# Designing a minibinder for Enhancer of rudimentary homolog

The target, Enhancer of rudimentary homolog from Spirotrichea, offers a site built mostly from β-strands, where aliphatic and aromatic side chains lie among charged and polar groups. A helical binder must cover the nonpolar patches while repaying each polar group for the water it displaces. Our binder has 90 residues and faces the site with helices 3 and 4.

Target sequence: MSATASTHTVVLLQFTEDENSRTYLDFDSINDALDGICQIYEQKLKVVNQDAQAITYDLCDLINYLDSIRDLSCLTYNDIQKTYIPHGRDWVKSKIYMSLKKQAK

Starting binder: MEEILDFFEEAARRIGDEEYLREVERYRAIFPPLPPKRRKRVLQFLRQRLRRRAADLIFRLRDRRSSEEAALLRAAARAISALLRRLARR

Co-folded model of the target and the binder:
């Protein structure tokens, strides 16, 4: 029943205008990919705030960070078509927003 | 050490990158006389280059829809993950 749990998801990142800043991450599921994106921001906060015992942020801070990335997209594998479905930055933001709003209830 | 170079060549073939494959082959030719410290630097360099080549390919293929191109994209996405898993078995 957990077909989405096995959806290979590739996150494409170009952090700056420099093409040498391009990289990617791959995950076994969409949810793992969303968590991975949040972890990227959390790791940046830990580097900036090395003395802090705990790192907190609100959704607006995360969304602003995601908008600062020059190129952010995801590819999700469709097992039926045997192709990757591309998703842009707005899709990623919407998925994260929905996920965090559900947790806040 | 030469087993690791076999892995880089295999990864190059999986993603169809003949330029990178030739680069690995050139390093293989000079690899035996290198001191261990220089061997490690070469391997680190080849790993970083592989990740870069895979990322470049994935960025070029991100809007393609054929199953053949999707298989290539998946092979590129997994090239570094496969290397890291094999190194972890040591």

All structures here, and all verdicts on whether an edit helps, hurts or leaves binding alone, come from computation rather than measurement. Each variant makes one edit to the best design so far, called the incumbent, and is compared with it.

## 1. S81M

In helix 4 of the binder, Ser81 hydrogen-bonds to the target's Asp26. With methionine in its place, predicted binding is weaker, and the starting design remains the incumbent.

Met81 rests against the target's His8 and loses the bond to Asp26. A carboxylate at an interface benefits from a donor, and a nonpolar contact probably makes a poor substitute for the serine hydroxyl.

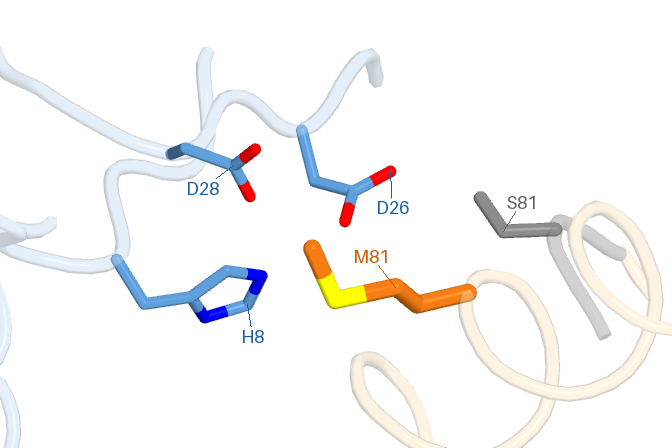
S81M near the target's His8, Asp26 and Asp28, with the old side chain in gray, the new one in orange and target residues in blue. In every panel, a dashed line is a polar contact in that particular model; the text follows the consensus of the predictions, so the two can differ.

## 2. R52N

Arg52, in binder helix 3, lies against the target's Asn20 and hydrogen-bonds to the backbone of Asn20 and Arg22. The asparagine variant is expected to be a stronger binder, and it becomes the incumbent.

Asn52 keeps those interactions and also bonds to the backbone of the target's Glu19. Nearby, binder Arg51 settles against the target's Tyr24, while binder Asp56 forms a salt bridge with the target's Arg22, though it also nears the like-charged Glu19. A short amide can both donate and accept hydrogen bonds, and it has less flexibility to lose than arginine, which may suit this exposed backbone.

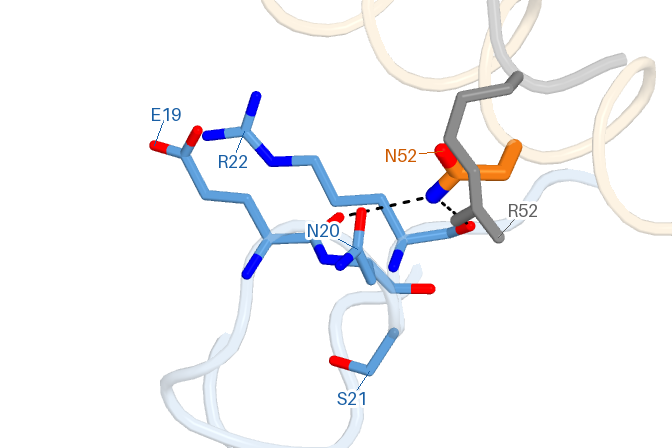
R52N beside the target's Glu19, Asn20, Ser21 and Arg22.

## 3. A55V

The binder's Ala55, also in helix 3, nestles against the target's Arg22, Thr23 and Tyr24. Changing it to valine is predicted to destabilize the complex, so alanine stays.

Val55 touches the same residues, but binder Asn52 loses its bonds to the backbone of the target's Glu19 and Asn20. The branched side chain may hold the helix too far out for its neighbor to reach.

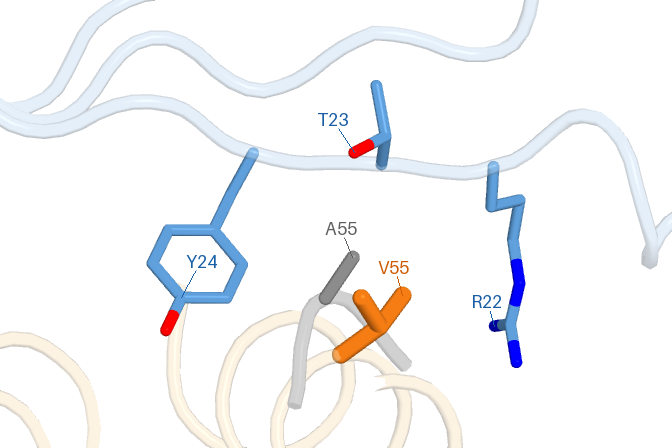
A55V against the target's Arg22, Thr23 and Tyr24.

## 4. R62E

Arg62, further along binder helix 3, lies across the target's Leu12 and Leu75, forms a salt bridge with Asp71 and hydrogen-bonds to Ser73. With glutamate here, predicted binding is far weaker, and the edit is dropped.

Glu62 only grazes the target's Leu75 and Pro86. Reversing the charge near Asp71 may hurt, but the polar bonds and the nonpolar cover vanish together, so this variant cannot separate their contributions.

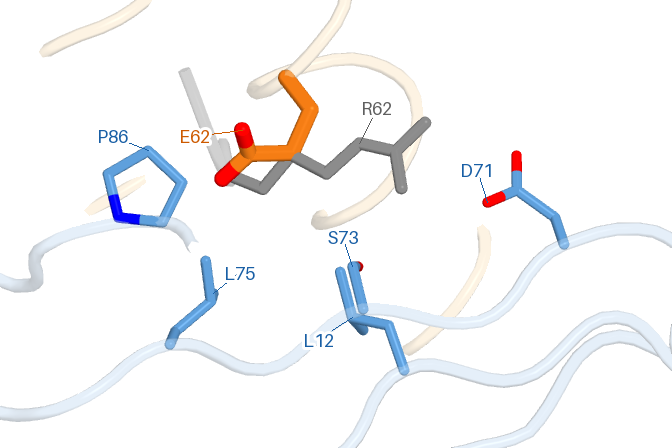
R62E among the target's Leu12, Asp71, Ser73, Leu75 and Pro86.

## 5. A54G

The methyl group of binder Ala54, in helix 3, meets the target's Tyr24. Glycine at this position is expected to give a weaker binder, and the incumbent stands.

Gly54 makes only faint contact with the tyrosine. Glycine also favors helices less than alanine does, so the cost could come from lost packing, a floppier helix or both.

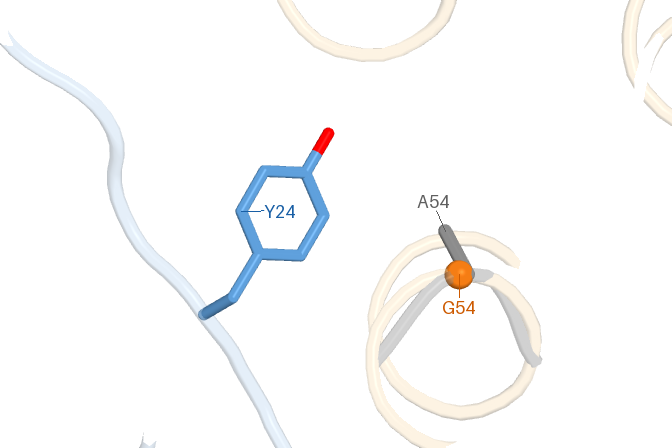
A54G next to the target's Tyr24.

## 6. R62N

This edit puts a neutral amide in place of binder Arg62, the partner of the target's Leu12, Asp71, Ser73 and Leu75. It is predicted to destabilize the complex greatly, and arginine is retained.

Asn62 reaches only Leu75, and binder Ile58 loses touch with the target's Val10. Since a neutral residue also fares badly, repulsion is unlikely to be the whole explanation for glutamate. The loss of arginine's own interactions is the likelier common cause.

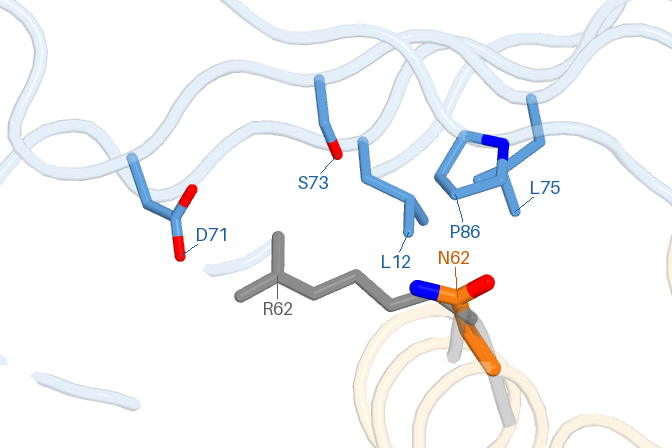
R62N with the target's Leu12, Asp71, Ser73, Leu75 and Pro86.

## 7. A70F

Ala70, in binder helix 4, sits against the target's Thr83 and Tyr84. Predicted binding is weaker when it becomes phenylalanine, so the incumbent is unchanged.

Phe70 contacts the target's Leu75 and Tyr84 and leaves Thr83, while binder Leu73 loses its hold on Tyr84. The large ring seems to compete with a neighbor for the same surface.

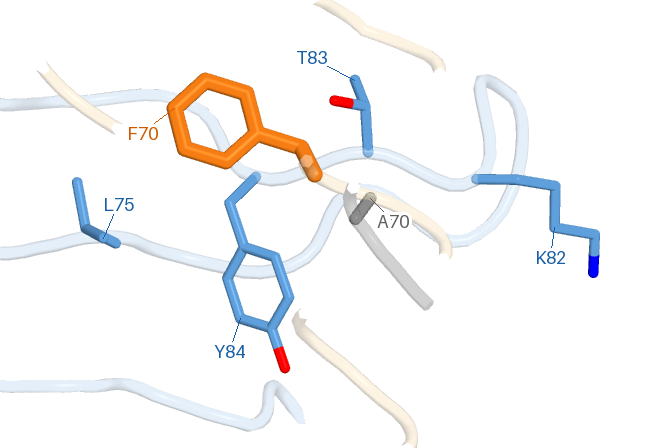
A70F near the target's Leu75, Lys82, Thr83 and Tyr84.

## 8. A55L

Leucine now replaces binder Ala55, which fits against the target's Arg22, Thr23 and Tyr24. This variant is expected to be a weaker binder and is set aside.

Leu55 keeps only Tyr24, and the binder shifts on the target. Binder Arg51 trades its backbone bond to the target's Tyr24 for one to Arg22, and binder Asn52 lets go of the target's Glu19. Together with the valine result, this suggests there is room for little more than a methyl group.

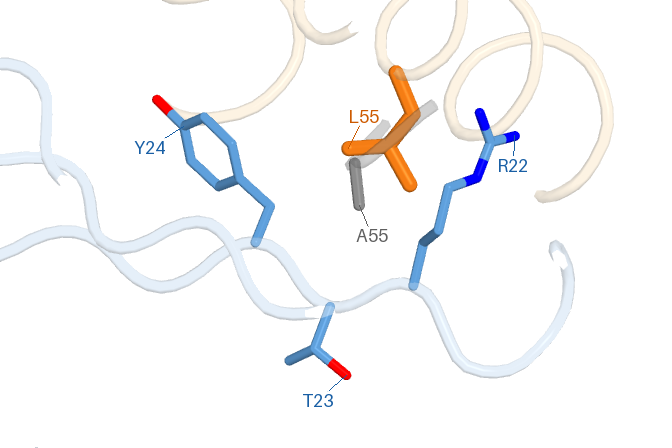
A55L beside the target's Arg22, Thr23 and Tyr24.

## 9. A77L

In binder helix 4, the backbone of Ala77 hydrogen-bonds to the target's Tyr24. Substituting leucine is predicted to destabilize the complex, and the edit is not kept.

Leu77 touches the target's Val10, Tyr24 and Tyr84, and binder Arg85 gains salt bridges to the target's Asp26 and Asp28. However, the backbone bond disappears, and binder Ile58, Arg62 and Arg78 lose contact with the target's Val10, Leu12 and His8, respectively. The added bulk probably disturbs more than it supplies.

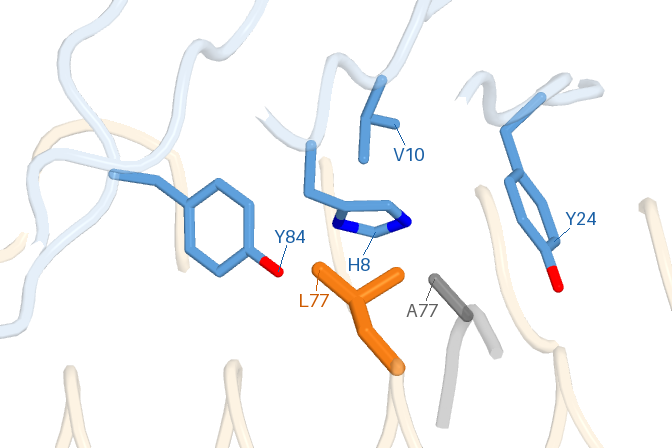
A77L among the target's His8, Val10, Tyr24 and Tyr84.

## 10. R64T

Arg64 lies in a binder loop and has no lasting contact with the target. With threonine there, predicted binding is stronger, and this variant takes over as the incumbent, carrying both R52N and R64T.

Thr64 has no lasting contact either, so the interface contacts do not explain the gain. An effect on loop shape or overall charge is possible but untested.

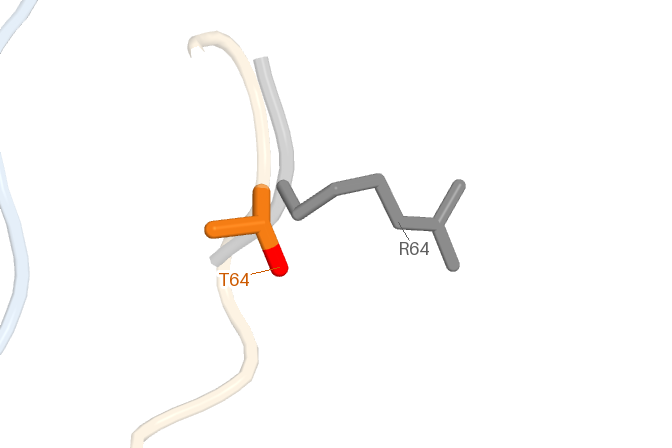
R64T, with no target residue close enough to be drawn.

## 11. R74M

The binder's Arg74, in helix 4, lies along the target's Tyr77 and Tyr84. The methionine variant is expected to be a much weaker binder, so arginine stays.

Met74 keeps Tyr84 but exchanges Tyr77 for the target's His8. Over in helix 3, binder Arg51 and Asn52 lose their backbone bonds to the target's Tyr24 and Glu19. Arginine's flat, charged tip often pairs well with aromatic rings, and removing it may unsettle the wider interface.

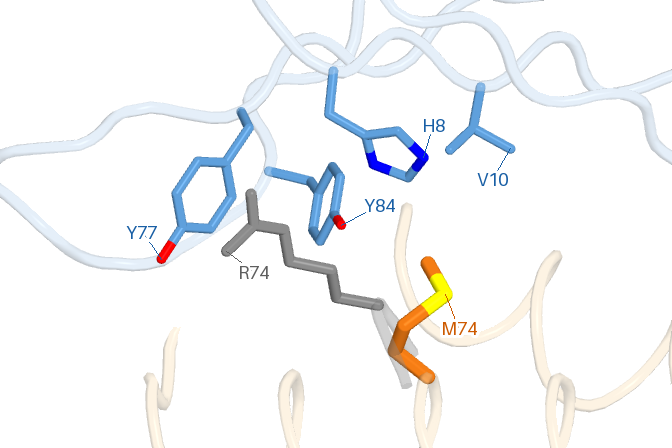
R74M near the target's His8, Val10, Tyr77 and Tyr84.

## 12. R78L

One turn further along binder helix 4, Arg78 leans on the target's His8. Leucine in its place gives weaker predicted binding and is not carried forward.

Leu78 merely brushes the target's His8 and Asp26. It is probably too short, and perhaps too nonpolar, for this part of the site.

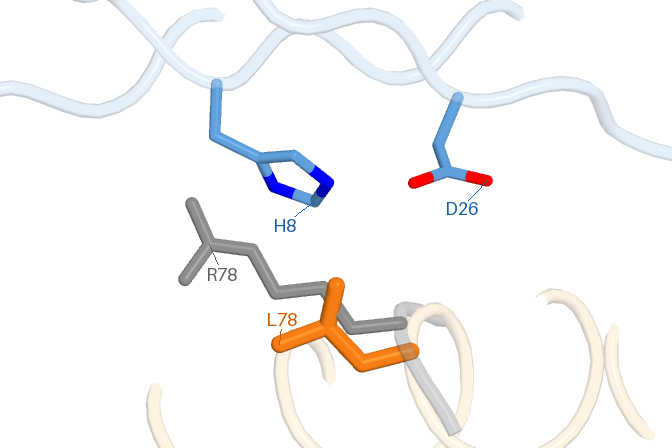
R78L beside the target's His8 and Asp26.

## 13. I58G

Ile58, in binder helix 3, covers the target's Val10, Leu12 and Tyr24. Reducing it to glycine leaves predicted binding about the same, and the incumbent keeps its isoleucine.

Gly58 only skims the target's Leu12 and Leu75. Meanwhile, binder Leu61 moves onto the target's Leu75 and Tyr84, and binder Arg74 bonds to the backbone of the target's Lys82. These gains may offset the loss, so a residue that looks well packed need not be essential.

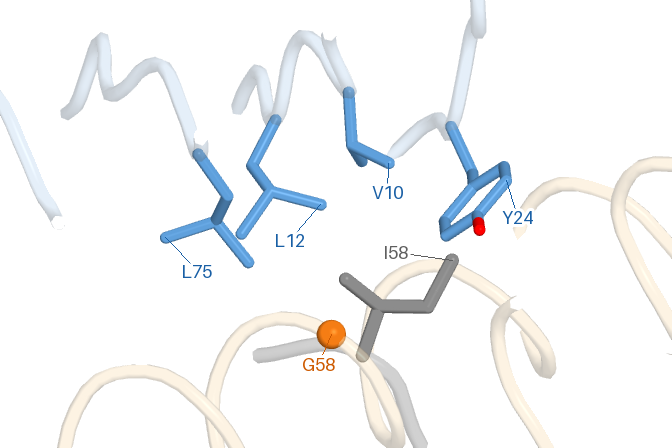
I58G over the target's Val10, Leu12, Tyr24 and Leu75.

## 14. R62L

Here binder Arg62, which covers the target's Leu12 and Leu75 and bonds to Asp71 and Ser73, becomes leucine. Predicted binding is much weaker, and the incumbent holds.

Leu62 preserves contact with both target leucines but cannot make the salt bridge or the hydrogen bond. Nonpolar cover alone therefore seems insufficient. Glutamate, asparagine and leucine all lose the links to Asp71 and Ser73, which points to arginine's charged tip as the key feature.

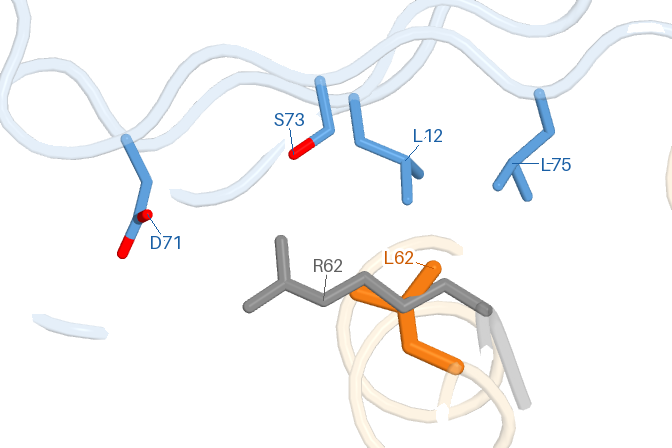
R62L with the target's Leu12, Asp71, Ser73 and Leu75.

## 15. A70V

In the current incumbent, binder Ala70 touches the target's Thr83. Valine is predicted neither to stabilize nor to destabilize the complex appreciably, so alanine remains.

Val70 reaches both Thr83 and Tyr84 on the target, and binder Leu73 adds contact with the target's Leu75. The position appears to accept a modest increase in size, though not a phenylalanine ring, without rewarding it.

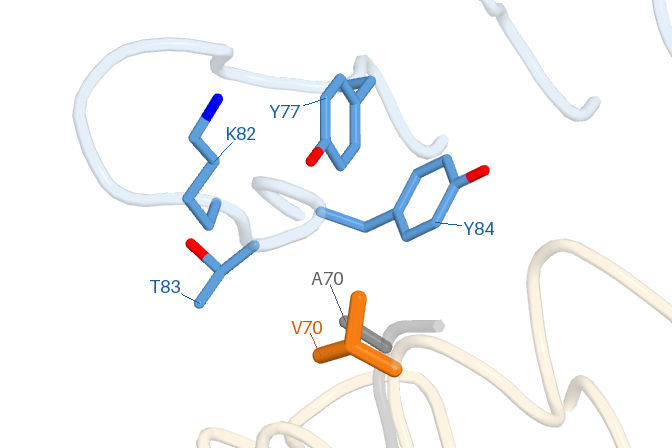
A70V near the target's Tyr77, Lys82, Thr83 and Tyr84.

## 16. L73A

The binder's Leu73, in helix 4, presses against the target's Tyr84. Trimmed to alanine, the design is expected to be a far weaker binder, and the edit is discarded.

Ala73 makes no sustained contact with the target. Leucine likely supplies the reach needed to bury part of the tyrosine ring, and it may also support the binder's own helical packing.

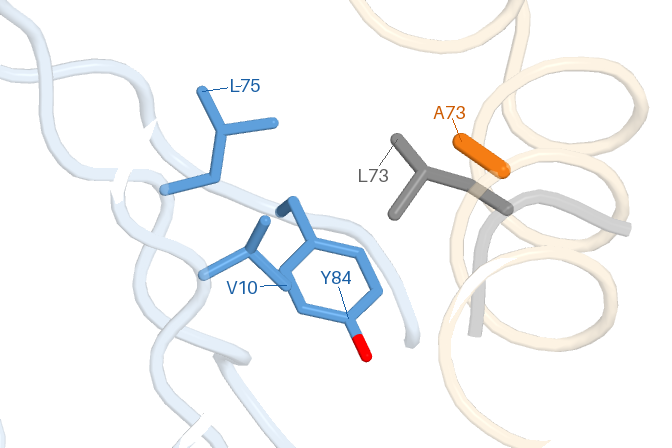
L73A facing the target's Val10, Leu75 and Tyr84.

## 17. I58F

Phenylalanine replaces binder Ile58 over the target's Val10, Leu12 and Tyr24. The edit is predicted to destabilize the complex, so isoleucine is kept.

Phe58 retains those contacts and extends to the target's Leu75 and Tyr84, but the binder moves. Its Asn52 loses the backbone bonds to the target's Glu19 and Asn20, and its Arg62 approaches the target's like-charged Arg22. Given that glycine is tolerated, excess bulk seems a greater hazard here than empty space.

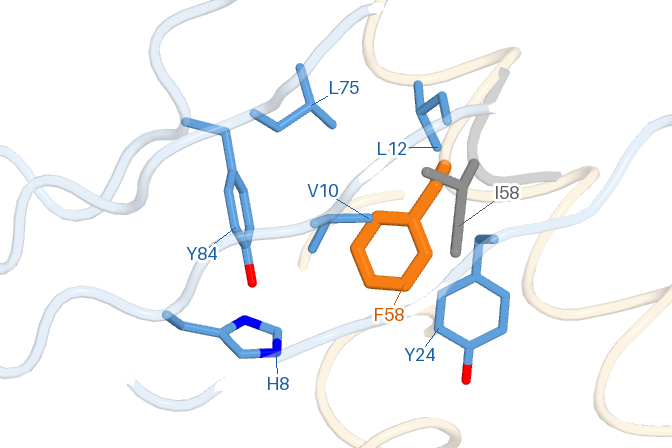
I58F among the target's His8, Val10, Leu12, Tyr24, Leu75 and Tyr84.

## 18. A77M

Binder Ala77, whose backbone bonds to the target's Tyr24, is changed to methionine. Predicted binding is far weaker, and the incumbent is retained.

Met77 contacts the target's Val10 and Tyr84 but loses the bond to Tyr24. Binder Leu73 comes off the target's Tyr84, and binder Arg74 leaves the target's Tyr77 for Lys82 and Thr83. As with leucine, a larger side chain here probably keeps helix 4 from seating closely.

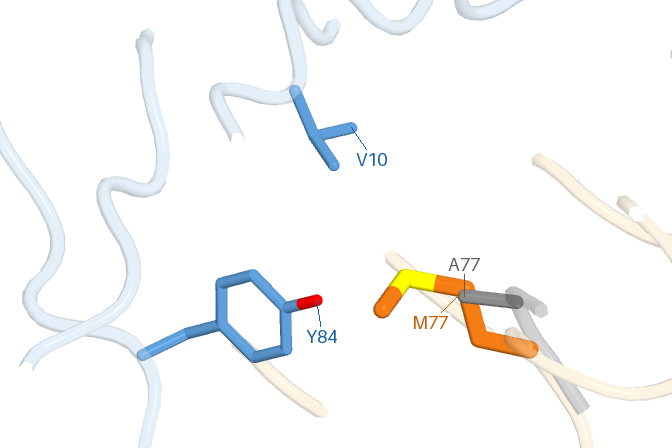
A77M near the target's Val10 and Tyr84, with the old binder laid onto the new pose.

## 19. I80W

Ile80, in binder helix 4, makes only glancing contact with the target's Tyr24. Tryptophan here is predicted to destabilize the complex severely and is not adopted.

Trp80 does lie against Tyr24, but binder Ala55 and the backbone of binder Ser81 lose their interactions with that tyrosine, and binder Ile58 leaves the target's Val10. The indole apparently crowds a residue that both helices already engage.

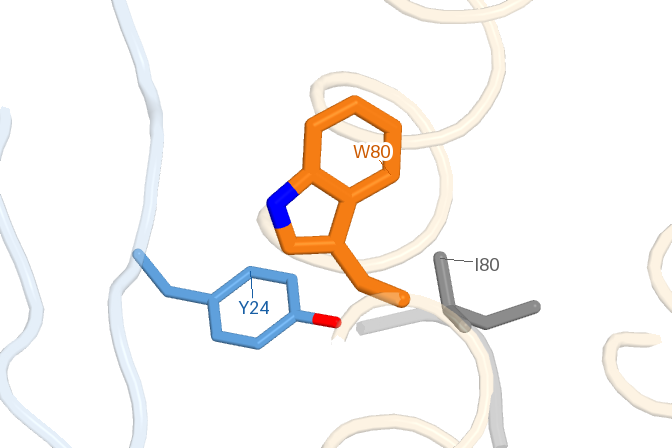
I80W beside the target's Tyr24.

## What this target wants from a binder

The best design overall is the variant from trial 10, which combines R52N and R64T. It is expected to be a much stronger binder than the starting design, and its interface is modelled with confidence.

Final binder: MEEILDFFEEAARRIGDEEYLREVERYRAIFPPLPPKRRKRVLQFLRQRLRNRAADLIFRLRDTRSSEEAALLRAAARAISALLRRLARR

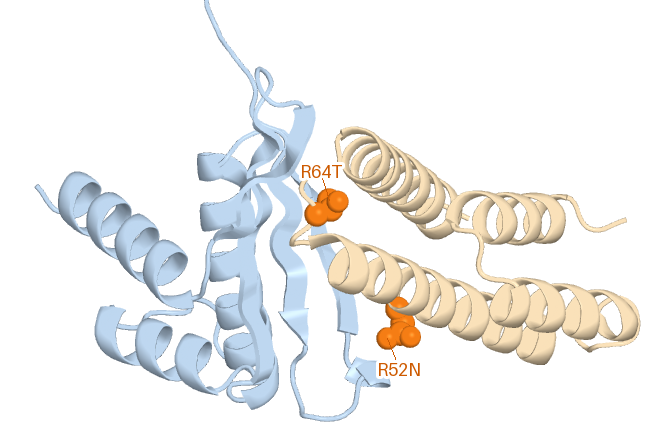
The whole final complex, with the target in pale blue, the binder in pale orange and the side chains that differ from the start as orange spheres.

On binder helix 3, the predictions favor asparagine at 52, bonding to the backbone of the target's Glu19, Asn20 and Arg22. They strongly favor arginine at 62, where one side chain covers the target's Leu12 and Leu75 and pairs with Asp71 and Ser73. Alanine suits 54 and 55, close against the target's Tyr24. Binder Arg51, Asp56 and Phe59 also contact the target, but no variant tests them.

On binder helix 4, the predictions favor leucine at 73 against the target's Tyr84, arginine at 74 along Tyr77 and Tyr84, arginine at 78 beside His8, and serine at 81 bonding to Tyr24 and Asp26. Binder position 77 does best as alanine, while 70 accepts alanine or valine. In the binder's loop, threonine is preferred to arginine at 64, for reasons the contacts do not reveal.

The modelled results argue against adding bulk at binder positions 55, 58, 77 and 80, placing a large ring at 70, or swapping the polar residues at 62, 74, 78 and 81 for nonpolar ones. Larger side chains often gain local contacts while costing others elsewhere, so the predictions favor a close fit of both helices that keeps their hydrogen bonds and salt bridges within reach.